# Swap by Swap: A Minibinder for the Small Subunit of 3-Isopropylmalate Dehydratase

The target is the small subunit of 3-isopropylmalate dehydratase from Bacillota.

Target sequence: MKISGKVVVYNHDNISTDQIIPGPYGYIKDMKEMAEHCLEGADRTLRERFRTVGNIFVAGSNFGCGSSREYAVIVLKESGVQAIVLKSAARIWYRNSVNLGLPVIFCQTLPDSIKEGEEIEIDLAAGTIREFATGVIHQGEGPSDFVMSMYKEGGIKPLMRKRVLGELPER

Starting binder: SDEDDLEPLTDEEKEEFIELMAQFVIDQFGGQIKDEEDIDLIYNTAEELMEEMSDEDQRRLYNVLKKKKKQR

This is the structural model for those sequences.
Amino acid sequence: MKISGKVVVYNHDNISTDQIIPGPYGYIKDMKEMAEHCLEGADRTLRERFRTVGNIFVAGSNFGCGSSREYAVIVLKESGVQAIVLKSAARIWYRNSVNLGLPVIFCQTLPDSIKEGEEIEIDLAAGTIREFATGVIHQGEGPSDFVMSMYKEGGIKPLMRKRVLGELPER
Amino acid sequence: SDEDDLEPLTDEEKEEFIELMAQFVIDQFGGQIKDEEDIDLIYNTAEELMEEMSDEDQRRLYNVLKKKKKQR
């Protein structure tokens, strides 16, 4: 599974779930409306940059720390983020990202060197990231086959609907 | 009778149905799913999917998966 696109870079550590989506907005029922406030607690310009600059988000260590909230993943997806490159993530946020089918690759080197608007290719199976402009290949961590299937299907629920409910004969 | 195939699952059959769905997915990955969190996720999702199904569809899919388990 390969994902290509231009990057939005916010190389900061400890971006909390409250920074991804501030608590007062958690009561908004419409996910597209809630996503208008995506990353508002970190940098108000990021949401617009996902529309105007690129669709791959690059950040630092311990991303998604703080309270466990599934909508902290959903708002990123609704904002047009197709994949995230991180140095590390909080365990619960990462599990939510996998379960909801938002691809994450861990890489220690790309966040420190890549510039906003540059194009990369993430090869999830190989666990690598290639910069188009330089040909530089960064070594990251590839997912298991099960996690890869969740990314390909858009999360655990679509995966199980396809693979289990797909066995139900039509009438 | 054919009408018995359309009866709602019993509570015991519902527990077995969750197991059949979860194990069917786990088997597709050839024993590679060993992470307890992944296994818990599959089982919880199987229960959610069952609860979204009509009683008739629960029975129909249960019968299919039970037959497939016997056939290997």
């Amino acid at each position: 599974m390969k994902i290509s696109g231009k990057v939005v870079v916010y190389n900061h550590d400890n971006i909390s779930t409250d920074q991804i989506i501030p608590g007062p907005y958690g009561y908004i029922k419409d996910m597209k409306e809630m996503a208008e406030h995506c990353l508002e607690g970190a940098d108000r310009t990021l949401r617009e940059r996902f529309r105007t600059v690129g669709n791959i988000f690059v950040a630092g260590s311990n991303f998604g720390c703080g309270s466990s909230r599934e909508y902290a993943v959903i708002v990123l997806k609704e904002s047009g983020v197709q994949a995230i490159v991180l140095k590390s993530a909080a365990r619960i946020w990462y599990r939510n990202s996998v379960n909801l089918g938002l691809p994450v690759i861990f890489c220690q080197t790309l966040p420190d060197s890549i510039k906003e608007g540059e194009e990369i290719e993430i090869d999830l199976a190989a666990g690598t990231i290639r910069e188009f402009a330089t040909g530089v290949i960064h070594q990251g961590e590839g997912p298991s086959d099960f996690v890869m299937s969740m990314y390909k299907e858009g999360g655990i629920k679509p995966l199980m609907r396809k693979r289990v409910l797909g066995e139900l004969p039509e009438r | 009778s054919d009408e018995d195939d359309l009866e709602p699952l019993t509570d015991e059959e519902k527990e077995e149905f969750i197991e059949l769905m979860a194990q069917f997915v786990i088997d597709q990955f050839g024993g590679q799913i060993k992470d307890e969190e992944d296994i818990d996720l599959i089982y919880n999702t199987a229960e959610e999917l069952m609860e979204e199904m009509s009683d008739e569809d629960q029975r129909r899919l249960y019968n299919v998966l039970k037959k497939k388990k016997k056939q290997r």

Every structure and every binding outcome below is computed, not measured.

## Step 1: L49I

I would like to ask, if you don't mind, whether L49I is bad news for the binder's hold on the target. The starting design is the first incumbent. Its L49, on helix 2, packs against the target's K157, M160 and R161.

Result: Neither good nor bad; predicted binding is about the same, and the incumbent stays. I49 keeps M160 and R161 and trades K157 for L165. The two side chains are similarly greasy and equal in size, which probably explains the tie.

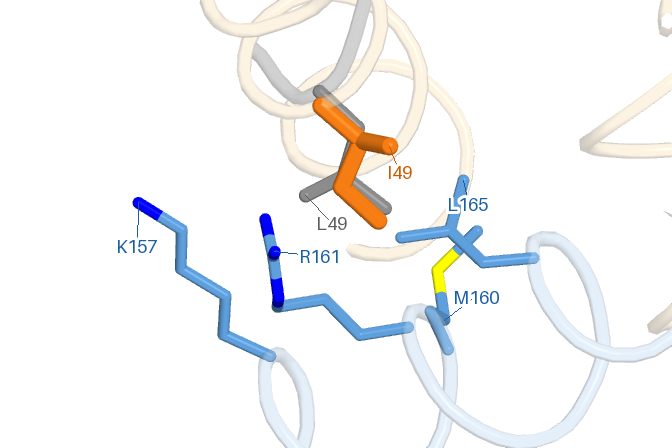
Close-up of L49I, with the old side chain in gray, the new one in orange and the target's K157, M160, R161 and L165 in blue. These views use one predicted model apiece and draw its polar contacts as dashes; the description keeps to bonds found in a majority of the models.

## Step 2: F29I/E56M/L65H

Does F29I/E56M/L65H reduce how well the binder holds the target? Binder F29, on helix 1, packs on the target's D145, F146 and S149. On helix 3, E56 makes a salt bridge with R171, while L65 only grazes V164.

Result: Yes, the predicted hold is greatly reduced, and the incumbent stays. I29 meets F146 and M150, M56 finds no lasting partner, and H65 packs on E167. Losing the charge pair with R171 may contribute, but the three swaps can't be separated.

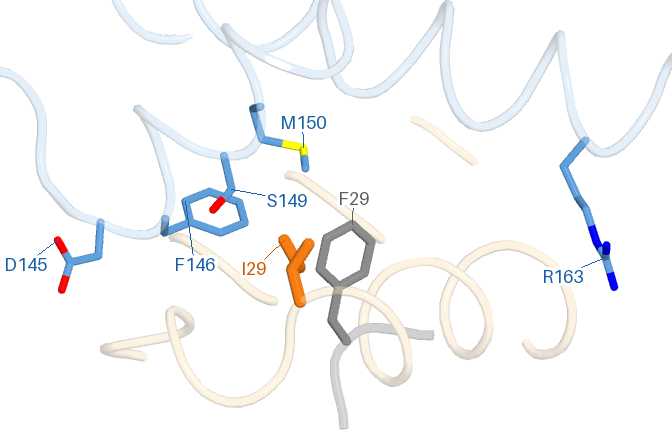
Close-up of F29I with the target's D145, F146, S149, M150 and R163.

## Step 3: L41M

Is the L41M variant an improvement over the incumbent for binding the target? L41 sits on helix 2 of the binder and packs on the target's N99 and I156.

Result: No, it is predicted to be on par, so the incumbent stays. M41 keeps both neighbors and adds M150. One greasy side chain replaces another, and the extra contact brings no visible gain.

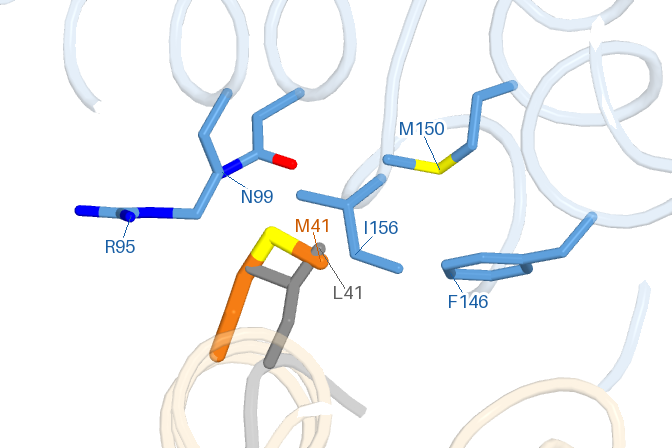
Close-up of L41M with the target's R95, N99, F146, M150 and I156.

## Step 4: D57Q

I would be grateful to learn whether the D57Q variant is expected to keep, gain or lose binding. D57, on the binder's helix 3, packs on the target's L168.

Result: It is likely to lose binding, and the incumbent stays. Q57 still packs on L168, but nearby the binder's E56 loses its salt bridge with the target's R171, and R60 moves its packing from L168 to P169. Removing a negative charge close to a basic residue of the target may be part of the cost.

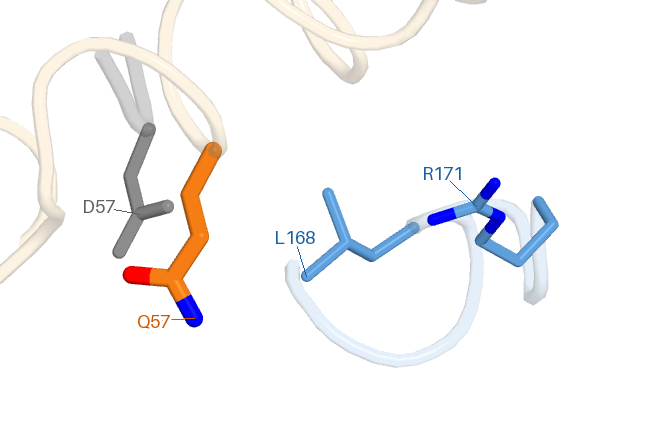
Close-up of D57Q with the target's L168 and R171.

## Step 5: A46F

In which direction does A46F push binding? A46 is a small residue on the binder's helix 2, only just reaching the target's M160.

Result: Downward, and by a large margin in the prediction; the incumbent stays. F46 does pack on I156 and M160, yet the whole binder shifts. Its E37 loses the salt bridge with R91, and Q28 no longer packs on R163. The likely reason is bulk: a large ring needs room that alanine does not.

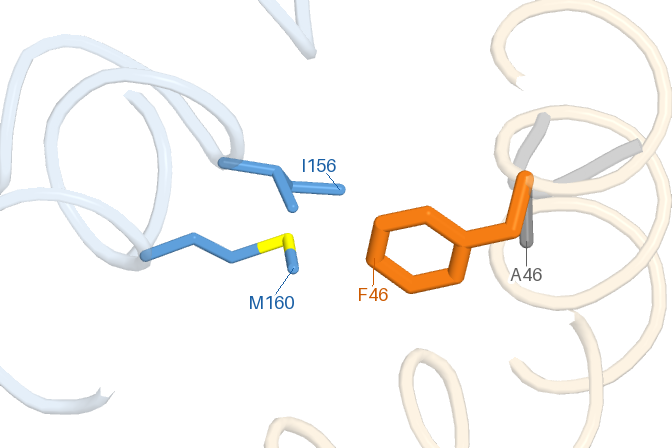
Close-up of A46F, the old binder laid onto the new pose, with the target's I156 and M160.

## Step 6: E52N

May I ask whether E52N is bad news for binding? E52 lies at the end of the binder's helix 2 and forms salt bridges with the target's K157 and R161.

Result: Yes, the prediction is bad news, and the incumbent stays. N52 has no steady contact with the target, and the binder's L49 also loses K157. Asparagine carries no charge, so it cannot replace the salt bridges to two basic residues.

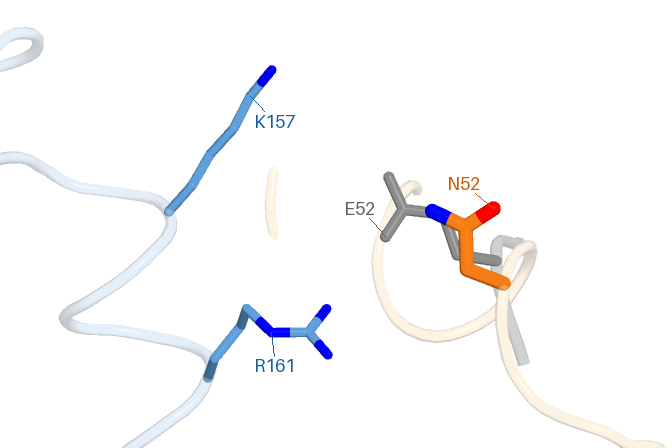
Close-up of E52N with the target's K157 and R161.

## Step 7: A46I

I hope you don't mind my asking, but does A46I reduce how well the binder holds onto the target? This is again the helix 2 alanine beside the target's M160, now given a branched aliphatic side chain.

Result: Yes, the predicted hold is much reduced, and the incumbent stays. The model gives no trustworthy placement for this variant, so its contacts can't be read. Extra bulk at this position remains a plausible cause.

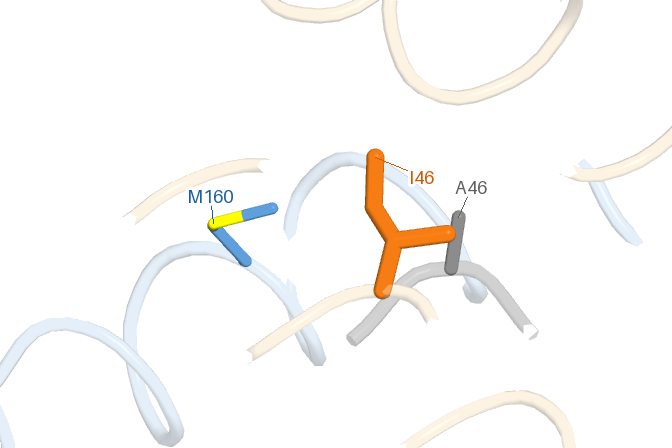
Close-up of A46I with the target's M160.

## Step 8: L61Y

Is the L61Y variant better than the incumbent at binding the target? L61, on the binder's helix 3, packs on the target's V164, L165, E167 and L168.

Result: No, it is predicted to be a step backward, and the incumbent stays. Y61 keeps L165 and L168 and gains a hydrogen bond to the backbone of G166, but gives up V164 and E167. Tyrosine is bulkier and more polar than leucine, which may suit this largely greasy spot less well.

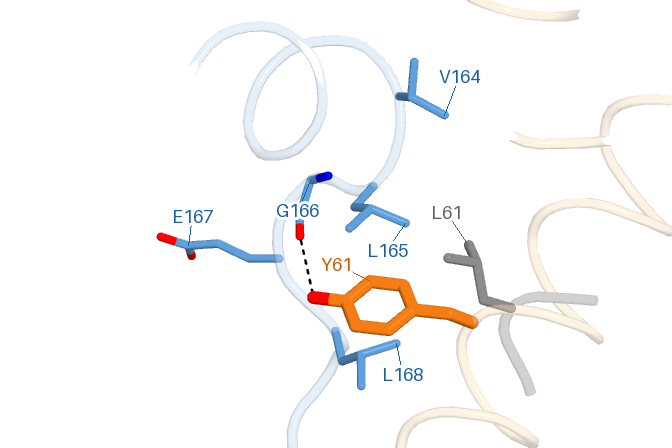
Close-up of L61Y with the target's V164, L165, G166, E167 and L168.

## Step 9: Q28R/D38Q/E52R

Should we expect the Q28R/D38Q/E52R variant to keep, gain or lose binding? In the binder, Q28 hydrogen-bonds to the target's R163, D38 forms a salt bridge with R95 and packs on F146, and E52 pairs with K157 and R161.

Result: It is likely to lose binding heavily, and the incumbent stays. R28 has no steady partner, Q38 hydrogen-bonds to S144 and still packs on F146, and R52 sits near the like-charged K157. The binder also shifts. Adding positive charge to a basic surface is a likely problem, though no single swap can be blamed.

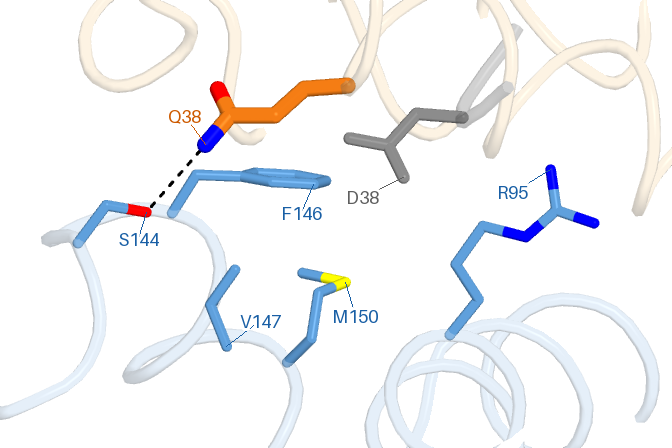
Close-up of D38Q with the target's R95, S144, F146, V147 and M150.

## Step 10: I42F

Which way does I42F move binding? I42, in the middle of the binder's helix 2, packs on the target's F146 and M160.

Result: Upward, by prediction, and this variant becomes the new incumbent. F42 keeps both contacts and adds I156. Some neighbors lose contacts, including the binder's D38 with F146. A larger aromatic side chain probably covers more of this greasy patch.

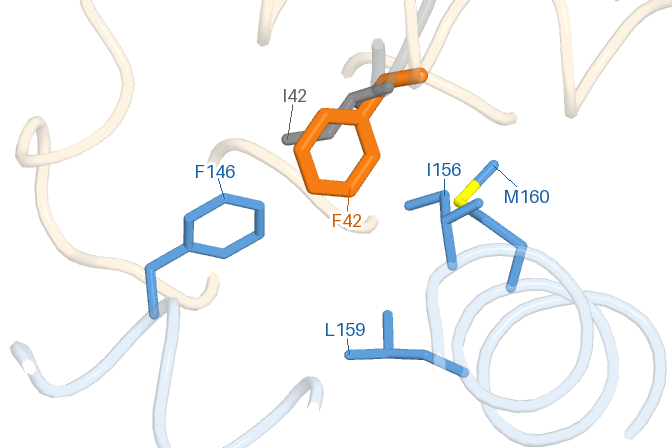
Close-up of I42F with the target's F146, I156, L159 and M160.

## Step 11: E37G

Would E37G be bad news for the binder, now carrying F42? E37, near the start of helix 2, forms salt bridges with the target's R91 and R95.

Result: Yes, bad news in the prediction, and the F42 incumbent stays. G37 merely brushes R95. The binder's Q32 gains a hydrogen bond to the backbone of F146, but that does not make up the difference. Glycine has no side chain to offer the two arginines, which fits the loss.

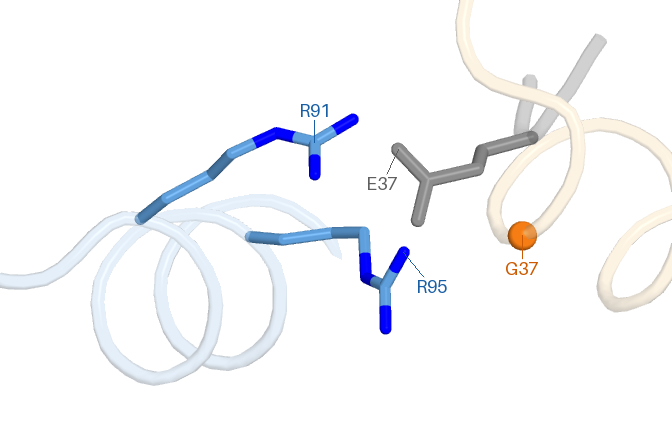
Close-up of E37G with the target's R91 and R95.

## Step 12: D27G/D38Y/L49I

Does D27G/D38Y/L49I weaken the binder's grip on the target? In the incumbent, D27 on helix 1 has no steady contact, D38 forms a salt bridge with the target's R95, and L49 packs on K157, M160 and R161.

Result: Yes, the predicted grip is much weaker, and the incumbent stays. Y38 packs on R95, V98, N99 and F146, I49 keeps M160 and R161, and G27 touches nothing. The contacts don't account for so large a fall. Glycine tends to loosen helices, so D27G is one suspect, but it is not isolated here.

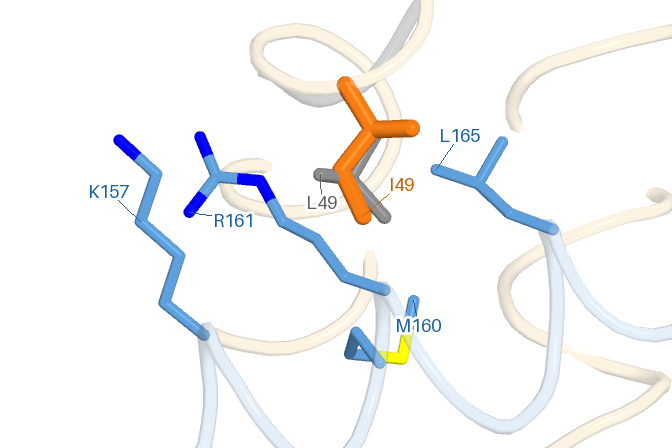
Close-up of L49I with the target's K157, M160, R161 and L165.

## Step 13: F24Y/Q28L/A46M

Does the F24Y/Q28L/A46M variant improve on the incumbent? On the binder's helix 1, F24 packs on the target's E167 and Q28 hydrogen-bonds to R163; on helix 2, A46 scarcely meets M160.

Result: No, it is predicted to be a large step backward, and the incumbent stays. Y24 adds V164 and a hydrogen bond to E167, L28 packs on R163 without hydrogen-bonding, and M46 packs on M160 and V164. The binder's E37 loses R91. Bulk at position 46 may again be costly, but the trio can't be untangled.

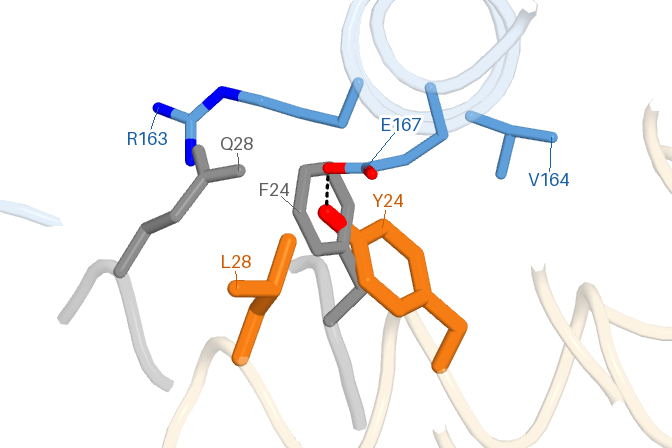
Close-up of F24Y and Q28L with the target's R163, V164 and E167.

## Step 14: E37G/D38Y/L41A

Is the E37G/D38Y/L41A variant expected to keep, gain or lose binding? All three positions are on the binder's helix 2. E37 pairs with the target's R91 and R95, D38 with R95, and L41 packs on N99 and I156.

Result: It is likely to gain binding, and it becomes the new incumbent. G37 and A41 make only marginal contact, while Y38 packs on R95, V98, N99 and F146. The broad aromatic contact may outweigh what is lost, but only the combination is shown to help.

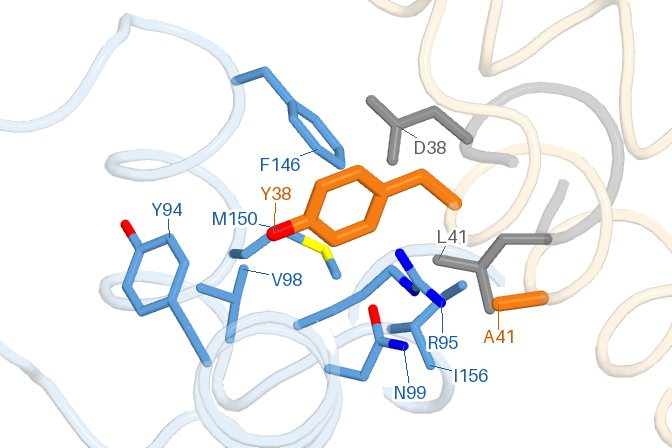
Close-up of D38Y and L41A with the target's Y94, R95, V98, N99, F146, M150 and I156.

## Step 15: Y38F/L49E/R60W

Where does Y38F/L49E/R60W send binding? In the binder, Y38 packs on the target's R95, V98, N99 and F146, L49 on M160 and R161, and R60 on L168 and R171, with a hydrogen bond to the backbone of P169.

Result: Downward, by prediction, and the incumbent stays. F38 keeps all four neighbors, E49 gains salt bridges with K157 and R161 but drops M160, and W60 packs only on P169. The lost hydrogen bond at position 60 may matter, though the swaps are not separated.

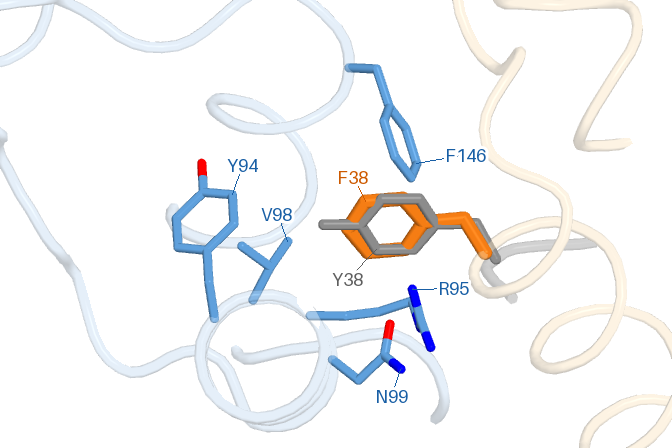
Close-up of Y38F with the target's Y94, R95, V98, N99 and F146.

## Step 16: K68R

Is K68R bad news for binding? K68, on the binder's helix 3, forms a salt bridge with the target's E167.

Result: Neither good nor bad; predicted binding is about the same, and the incumbent stays. R68 makes the same salt bridge, as expected when one positive charge replaces another.

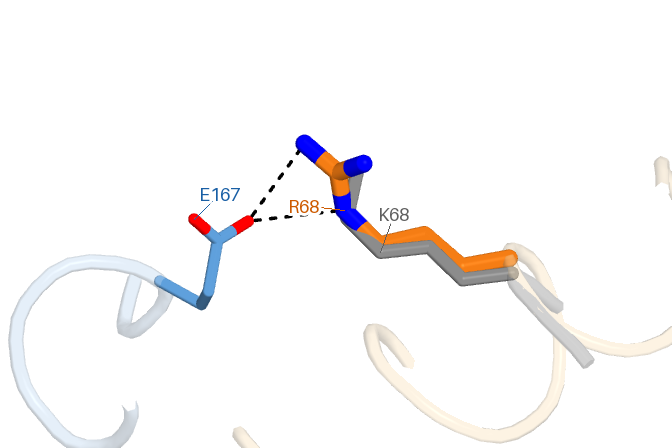
Close-up of K68R with the target's E167.

## The final design

The best design overall is the incumbent from step 14, carrying I42F/E37G/D38Y/L41A. It is predicted to bind far better than the start.

Final binder: SDEDDLEPLTDEEKEEFIELMAQFVIDQFGGQIKDEGYIDAFYNTAEELMEEMSDEDQRRLYNVLKKKKKQR

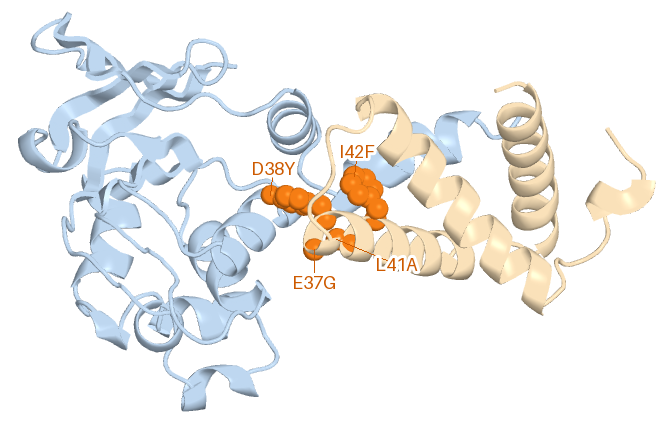
The whole final complex, target pale blue and binder pale orange, with the side chains that differ from the start as orange spheres.

## What this target wants from a binder

The predictions favor a greasy core facing the target's F146, I156 and M160, with an aromatic at binder position 42. Position 61 favors leucine over tyrosine against V164 and L168. Position 49 accepts leucine or isoleucine.

Around that core, the target's basic residues call for acids. E52 answers K157 and R161, and both replacements tried there accompany losses. At position 68, either basic side chain serves E167.

Position 38 can hold tyrosine, but its benefit is seen only alongside E37G and L41A, and another combination containing it falls sharply. E37G alone also loses, so its place in the best design depends on its company.

What to avoid is bulk at position 46, where every larger side chain tried comes with a large predicted loss, though methionine was tested only in company. Added positive charge near K157 also looks unwise, as does giving up D57.